Designing a minibinder for a VapC45 PIN-like protein

The target is a VapC45 PIN-like domain-containing protein from Alphaproteobacteria, possibly just one domain of it. Its site is a mostly helical, largely hydrophobic surface with a few charged residues and adjoining loops.

Target sequence: MRVRADEHIAPAIVQAIGEIAASDGFELTSVLVEGFGGSTDVHWITAFAKDGGHAILTADTDFLKQPPQVQAVERTGLKVIHLPSGWANASRAIQAGHLMIWWRRIEEQLSAMKPRECFTTPFSVNDAAPLRKVAIDFQAMGKKAKKANRVGRSASR

Starting minibinder, 63 residues: SSEKRRELYNKMVEKFRKAFNELFKDLEEGGDYDEKTEELMKKLEELLEEFLELVEELKKKRR

Predicted complex (target, then binder):
């Protein structure tokens, strides 16, 4: 199971989880360490899936609100783990501790979930609680993406 | 080394869990950010530094 963390998760935290917490059969890498710094989300998601990647770990609170990102998930079939609201605003110590506590549950969820599904971790220390499924409206996001693409072409910018 | 890595991971998880429980208990009882909250945040920062140092040691042994 190959998991890629987006640029909103500090590379030092991603590397630490990958070195100490990741079980055999799991790999966690950072988009920034893999040389995709400055790439659009669509670009690195597409490249990652083509290279045999399985899942995204994101702390971007707007990720599921961005039609291009949602369309990329639909096209690639990647699984999504979304860190909870407020996580990105917490200190690095809280971020690291939360991921450390929840990583085993994230692995269990990744093994059980289907392609294109999204689950979010609770922002708590009670790692016996289940991750929560987040619904993705791919049809609605597809309509928004088509509308945005026409506006972008018309603006010629 | 895999067993040792698992043991280190479990120990760090418990240290973080204990530190978080202390912080959340303090916030429930006091309600506001105060001197005790600042002390607990410093403990968390020290724990992060310990964690990153441990990871660097593990990386060196694997090389």
């Amino acid at each position: 199971m190959r998991v890629r963390a987006d640029e909103h998760i500090a590379p030092a935290i991603v590397q630490a989880i990958g070195e100490i917490a990741a079980s055999d059969g799991f790999e966690l890498t950072s988009v920034l360490v893999e040389g995709f710094g400055g790439s659009t989300d669509v670009h690195w998601i597409t490249a990652f899936a083509k290279d045999g990647g399985h899942a995204i770990l994101t702390a971007d609170t707007d990720f599921l609100k961005q039609p291009p990102q949602v369309q990329a998930v639909e096209r690639t079939g990647l699984k999504v783990i979304h860190l909870p609201s407020g996580w990105a605003n917490a200190s690095r110590a809280i971020q690291a501790g939360h991921l450390m506590i929840w990583w085993r549950r994230i692995e269990e969820q990744l093994s059980a979930m289907k392609p294109r599904e999204c689950f979010t971790t609770p922002f708590s220390v009670n790692d016996a609680a289940p991750l929560r499924k987040v619904a993705i409206d791919f049809q609605a996001m597809g309509k928004k993406a088509k509308k945005a693409n026409r506006v972008g072409r018309s603006a010629s910018r | 080394s895999s067993e040792k890595r698992r043991e280190l991971y479990n120990k760090m998880v418990e240290k973080f869990r204990k530190a978080f429980n202390e912080l959340f208990k303090d916030l429930e009882e006091g309600g506001d950010y105060d001197e005790k909250t600042e002390e607990l945040m410093k403990k968390l920062e020290e724990l992060l530094e310990e964690f990153l140092e441990l990871v660097e040691e593990l990386k060196k042994k694997r090389r």

The binder lays two helices across the target, around target Ile20, Ala93, Met100 and Ile101. Every structure here is modelled, and each effect on binding comes from a computed interface score rather than an experiment. Mutations always refer to the binder and are made on the current lead, initially the starting design.

Round 1 makes F16Y and L54F, and the result is inferior by the score. In the binder's first helix, Tyr16 keeps target Gly97 and Met100 but loses Ile101. In the second, Phe54 meets target Ile20 as leucine did. The added hydroxyl may suit this nonpolar patch poorly, though either mutation could be responsible.

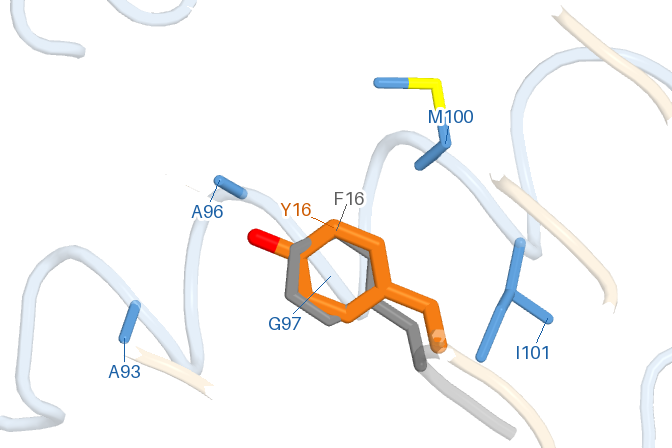
F16Y, with the old side chain gray, the new one orange, and target residues including Gly97, Met100 and Ile101 blue. The close-ups each come from a single predicted structure, whose polar contacts are dashed; only those that persist from model to model count as bonds in the text.

Round 2, E45R with L52V, is far inferior. Both second-helix residues only grazed the target, position 45 at Ala93 and position 52 at Ala12 and Ala16, yet the variant cannot be placed reliably. Such light contacts do not explain the drop.

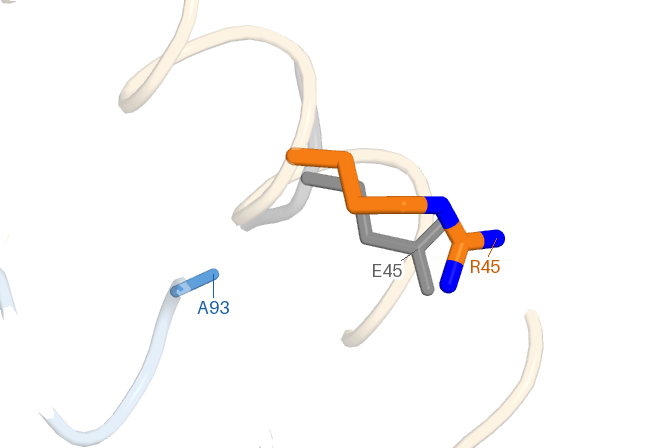
E45R beside target Ala93.

Y9L and R17I follow in round 3 and prove far inferior by the score. Binder Tyr9 lay against target Ile20, Ala21 and Met100, hydrogen bonding to the Met100 backbone. Binder Arg17 bonded to the backbone of target Val125 and formed a salt bridge with Asp127. Aliphatic side chains cannot make those polar links, which may be why no dependable binding arrangement emerges.

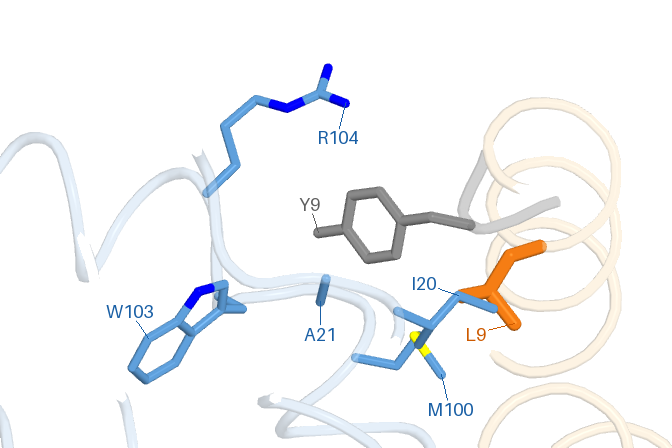
Y9L, laid onto the earlier design's pose, near target Ile20, Ala21 and Met100.

In round 4, L48E and L58E give a far inferior design. Binder position 48 still rests on target Arg92 and Ala93, and position 58 on target Ile20, but binder Leu54 loses its contact. The likely cost is partly burying charges where leucines sat.

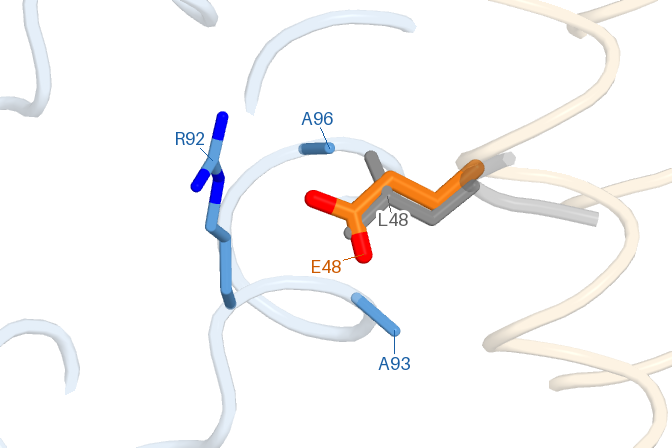
L48E with target Arg92, Ala93 and Ala96.

Round 5 pairs F51Y with V55K, and the score rates it far inferior. Binder Phe51 covered target Ala16, Ile20, Ala96 and Met100, while binder Val55 met target Ala16, Glu19 and Ile20. The variant's placement is uncertain, but a hydroxyl and a long charged chain plausibly fit this greasy surface badly.

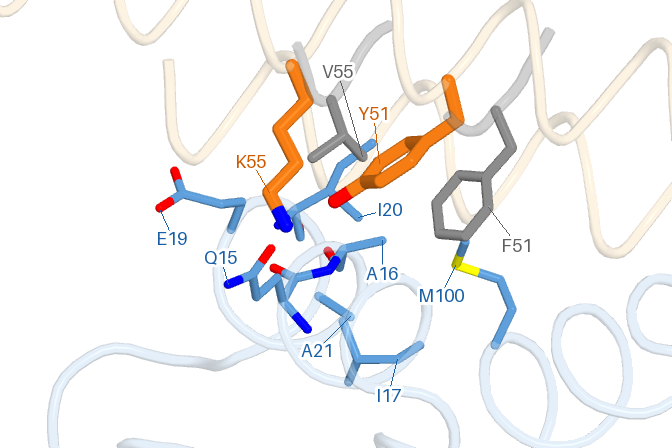
F51Y and V55K, laid onto the earlier design's pose, near target Ala16, Glu19, Ile20 and Met100.

With R6H and R17G, round 6 is inferior. Binder His6 gives up a hydrogen bond to target Ser23, although it also removes a positive charge near target Arg104. Binder Gly17 loses arginine's polar links and only brushes target Ile101, and glycine may weaken the helix too. Binder Arg5 and Leu54 both come off target Ile20.

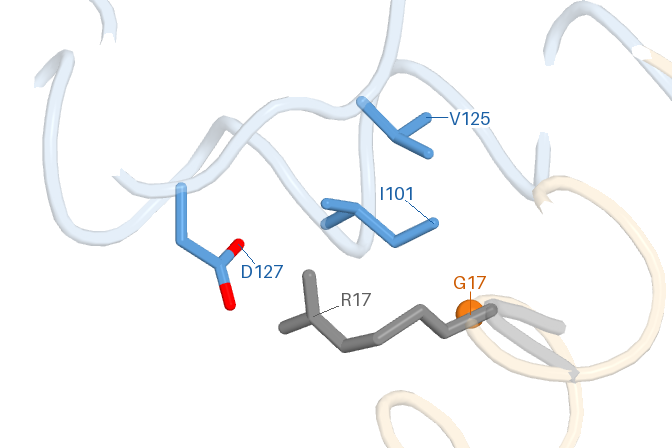
R17G with target Ile101, Val125 and Asp127.

Round 7 brings Y9M and L44A, which are inferior by the score. Binder Met9 retains target Ile20 and Ala21 but loses both the packing and the hydrogen bond at Met100. Binder Ala44 skims target Ala93, where leucine also reached Ile94. Reduced coverage is a reasonable explanation.

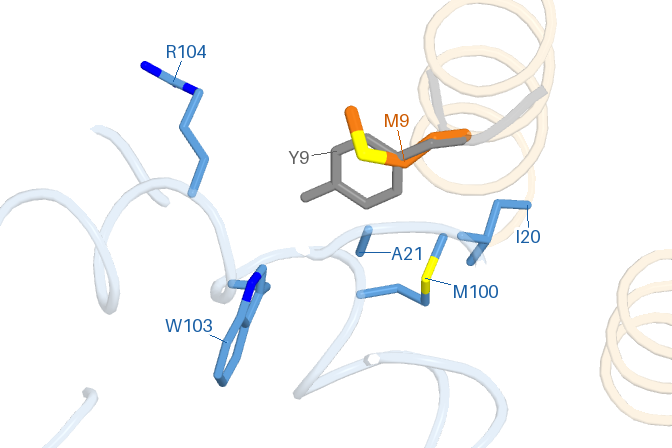
Y9M near target Ile20, Ala21 and Met100.

R17I and F24L, in round 8, also come out inferior. Binder Ile17 trades arginine's hydrogen bond and salt bridge for packing against target Ile101. The smaller binder Leu24 hardly reaches target Val125, on which phenylalanine rested, and binder Leu54 leaves target Ile20. The new packing apparently fails to cover the losses.

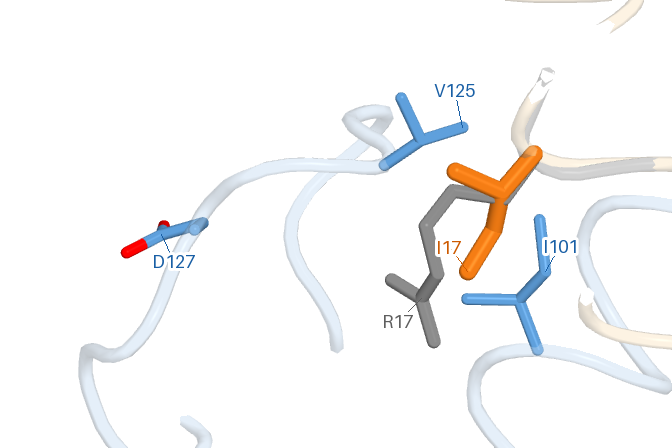
R17I with target Ile101, Val125 and Asp127.

Round 9 combines V13A and L48Y, is superior by the score, and becomes the current lead. Binder Ala13 keeps target Met100 but lets go of Ile101, and binder Phe51 slips off target Ile20. Binder Tyr48 holds target Arg92 and Ala93 and adds Ala96. A flat ring may cover these small alanines better than leucine does, though neither mutation is tested alone.

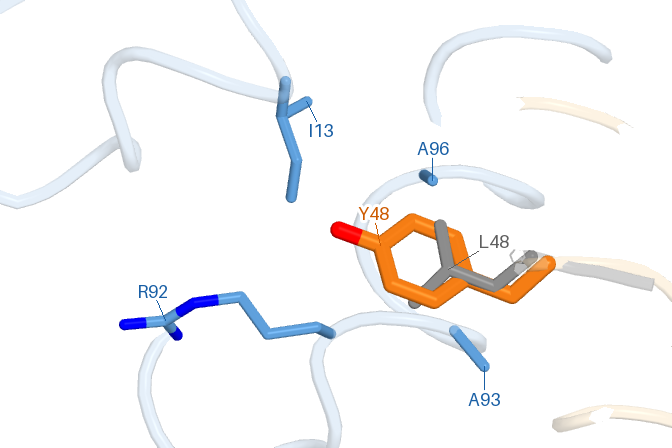
L48Y among target Ile13, Arg92, Ala93 and Ala96.

Round 10 tries N10F and Y48W, a far inferior pair. Binder Asn10 was lightly touching target Arg104, whereas phenylalanine finds no lasting partner. Binder Trp48 extends to target Ala12 and Ile13, while binder Phe51 regains target Ile20 and loses Ala96. Tryptophan may crowd its neighbor, or the stranded phenylalanine may be the cost.

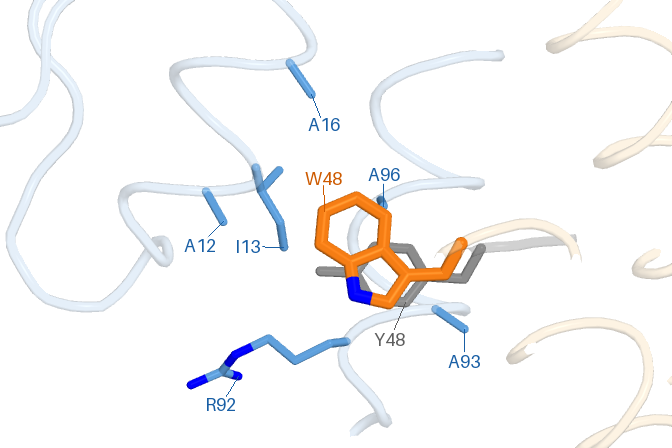
Y48W among target Ala12, Ile13, Arg92, Ala93 and Ala96.

F20I and L44I make round 11 superior, and both are carried forward. Binder position 20 keeps target Gly97 and Val125 while giving up Ile94, His98 and Ile101. Binder position 44 keeps target Ala93 and also releases Ile94. The contacts only shrink, so they do not explain the gain.

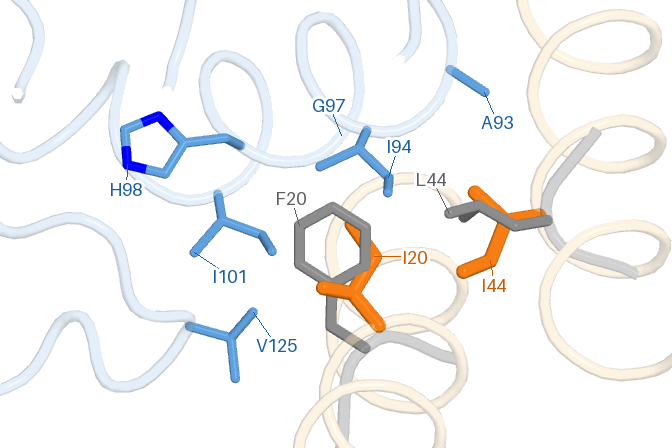
F20I and L44I near target Ala93, Ile94, Gly97 and Val125.

In round 12, I20M and V55A are superior by the score and join the current lead. Binder Met20 stays on target Gly97, leaves Val125 and recovers His98 and Ile101. Binder Ala55 keeps target Ala16 and Ile20 but drops Glu19. Elsewhere, binder Phe51 gains target Ile13 and Ile17, while binder Arg5 loses its packing and binder Arg17 its backbone hydrogen bond. A flexible methionine and a small alanine may together let the helices settle more snugly.

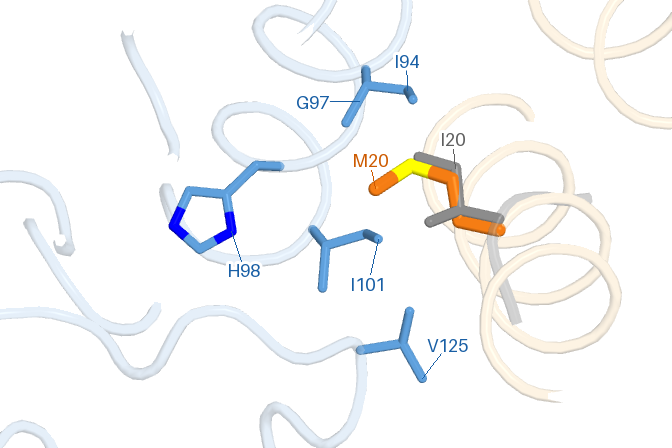
I20M with target Gly97, His98, Ile101 and Val125.

Round 13, R17K with K36R, is about level with the current lead, which stays. Binder Lys17 lies against target Ile101 and Val125, as arginine now does, and adds a salt bridge to Asp127. Binder position 36 has no stable contact before or after. Competition from water may leave the bridge worth little.

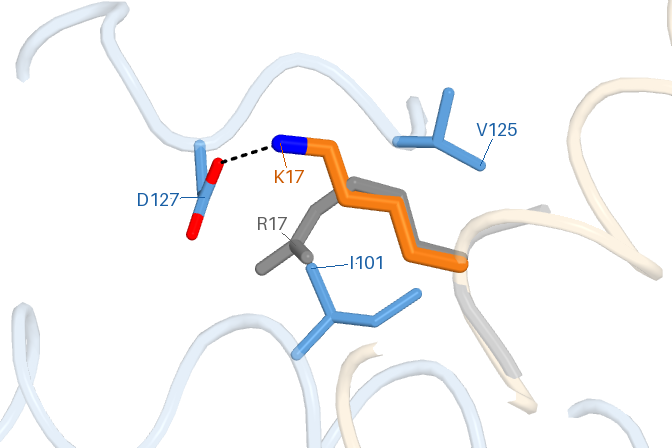
R17K with target Ile101, Val125 and Asp127.

Round 14 couples R17K with F24N, leaves the score essentially unchanged, and is not kept. The lysine bridge reappears, while binder Asn24 largely withdraws from target Val125. Binder Arg6 gains a hydrogen bond to target Ser23, and binder Leu52 meets target Ala12. Either the ring is dispensable here or these gains offset its loss.

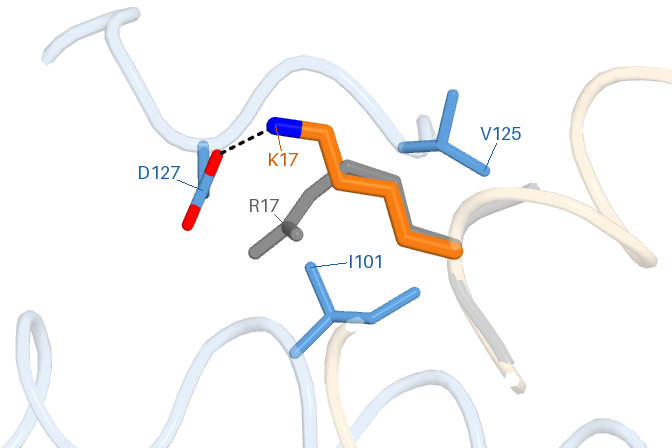
R17K beside target Ile101, Val125 and Asp127.

Y9H and R17K roughly tie with the current lead in round 15 and are set aside. Binder His9 preserves tyrosine's packing and its bond to the target Met100 backbone, though not one to the Arg104 backbone. Binder Lys17 again pairs with target Asp127. Binder Ser2 gains a bond to target Asp24 as binder Arg5 loses one to target Ile20. Histidine, another ring able to donate a hydrogen bond, seems a workable substitute.

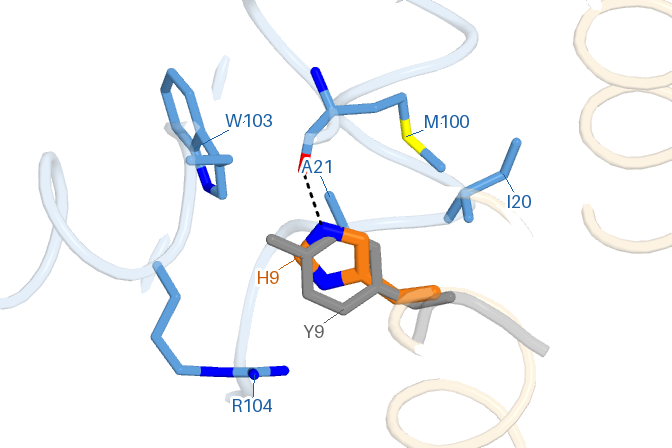
Y9H near target Ile20, Ala21, Met100 and Arg104.

Round 16 makes Y9H and M12L, and is neither superior nor inferior, so the current lead holds. Binder His9 keeps the same packing and hydrogen bonds to target Arg104 and the Met100 backbone. Binder Leu12 sits on target Met100 as methionine did. Binder Ser2 and Arg17 gain hydrogen bonds, while binder Phe16 loses target Ile101. Both swaps appear to conserve the local chemistry.

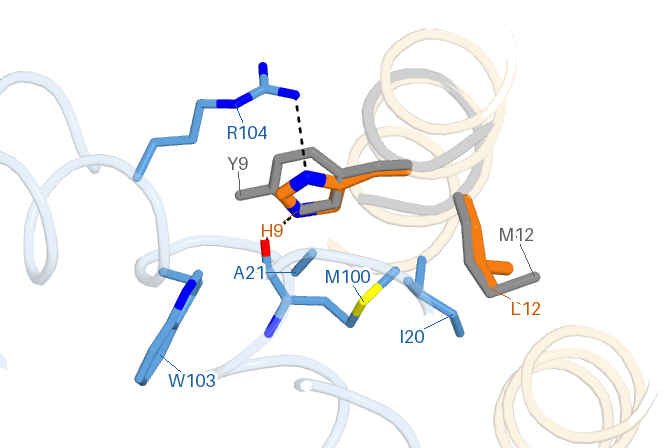
Y9H and M12L near target Ile20, Met100 and Arg104.

The best design is the one from round 12, far superior to the start by the score and with a confidently predicted interface. It carries V13A, F20M, L44I, L48Y and V55A.

Final sequence: SSEKRRELYNKMAEKFRKAMNELFKDLEEGGDYDEKTEELMKKIEELYEEFLELAEELKKKRR

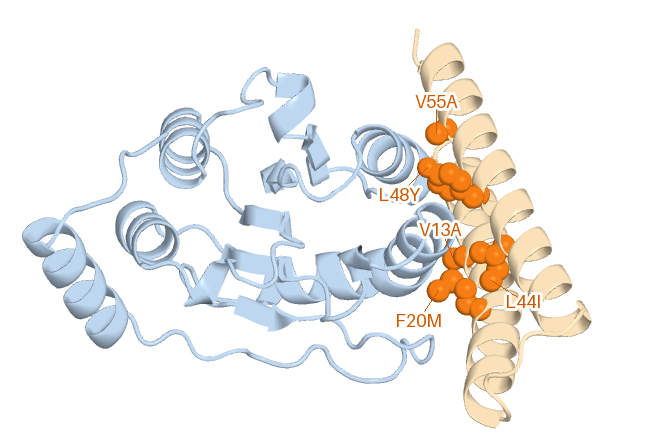
The final complex, with the target pale blue, the binder pale orange, and side chains that differ from the start as orange spheres.

The predictions favor a binder that covers this target's hydrophobic helices with well-sized rings, although paired mutations make each preference an inference. On the binder's second helix, that means Tyr48 over target Arg92, Ala93 and Ala96, and Phe51 spanning target Ile20 and Met100, supported by Ile44, a small Ala55 and leucines at 54 and 58. On the first helix, they favor Phe16 and a flexible Met20 over target Gly97 and Ile101, with alanine sufficient at 13. Binder position 9 suits a hydrogen-bonding ring, tyrosine or histidine, at target Met100, and position 17 suits arginine or lysine near target Val125 and Asp127.

The same predictions argue against acids at binder positions 48 and 58, aliphatic replacements at 9, and isoleucine or glycine at 17. Tyrosine at 16 or 51, lysine at 55, tryptophan at 48 and the E45R and L52V pair also deserve caution.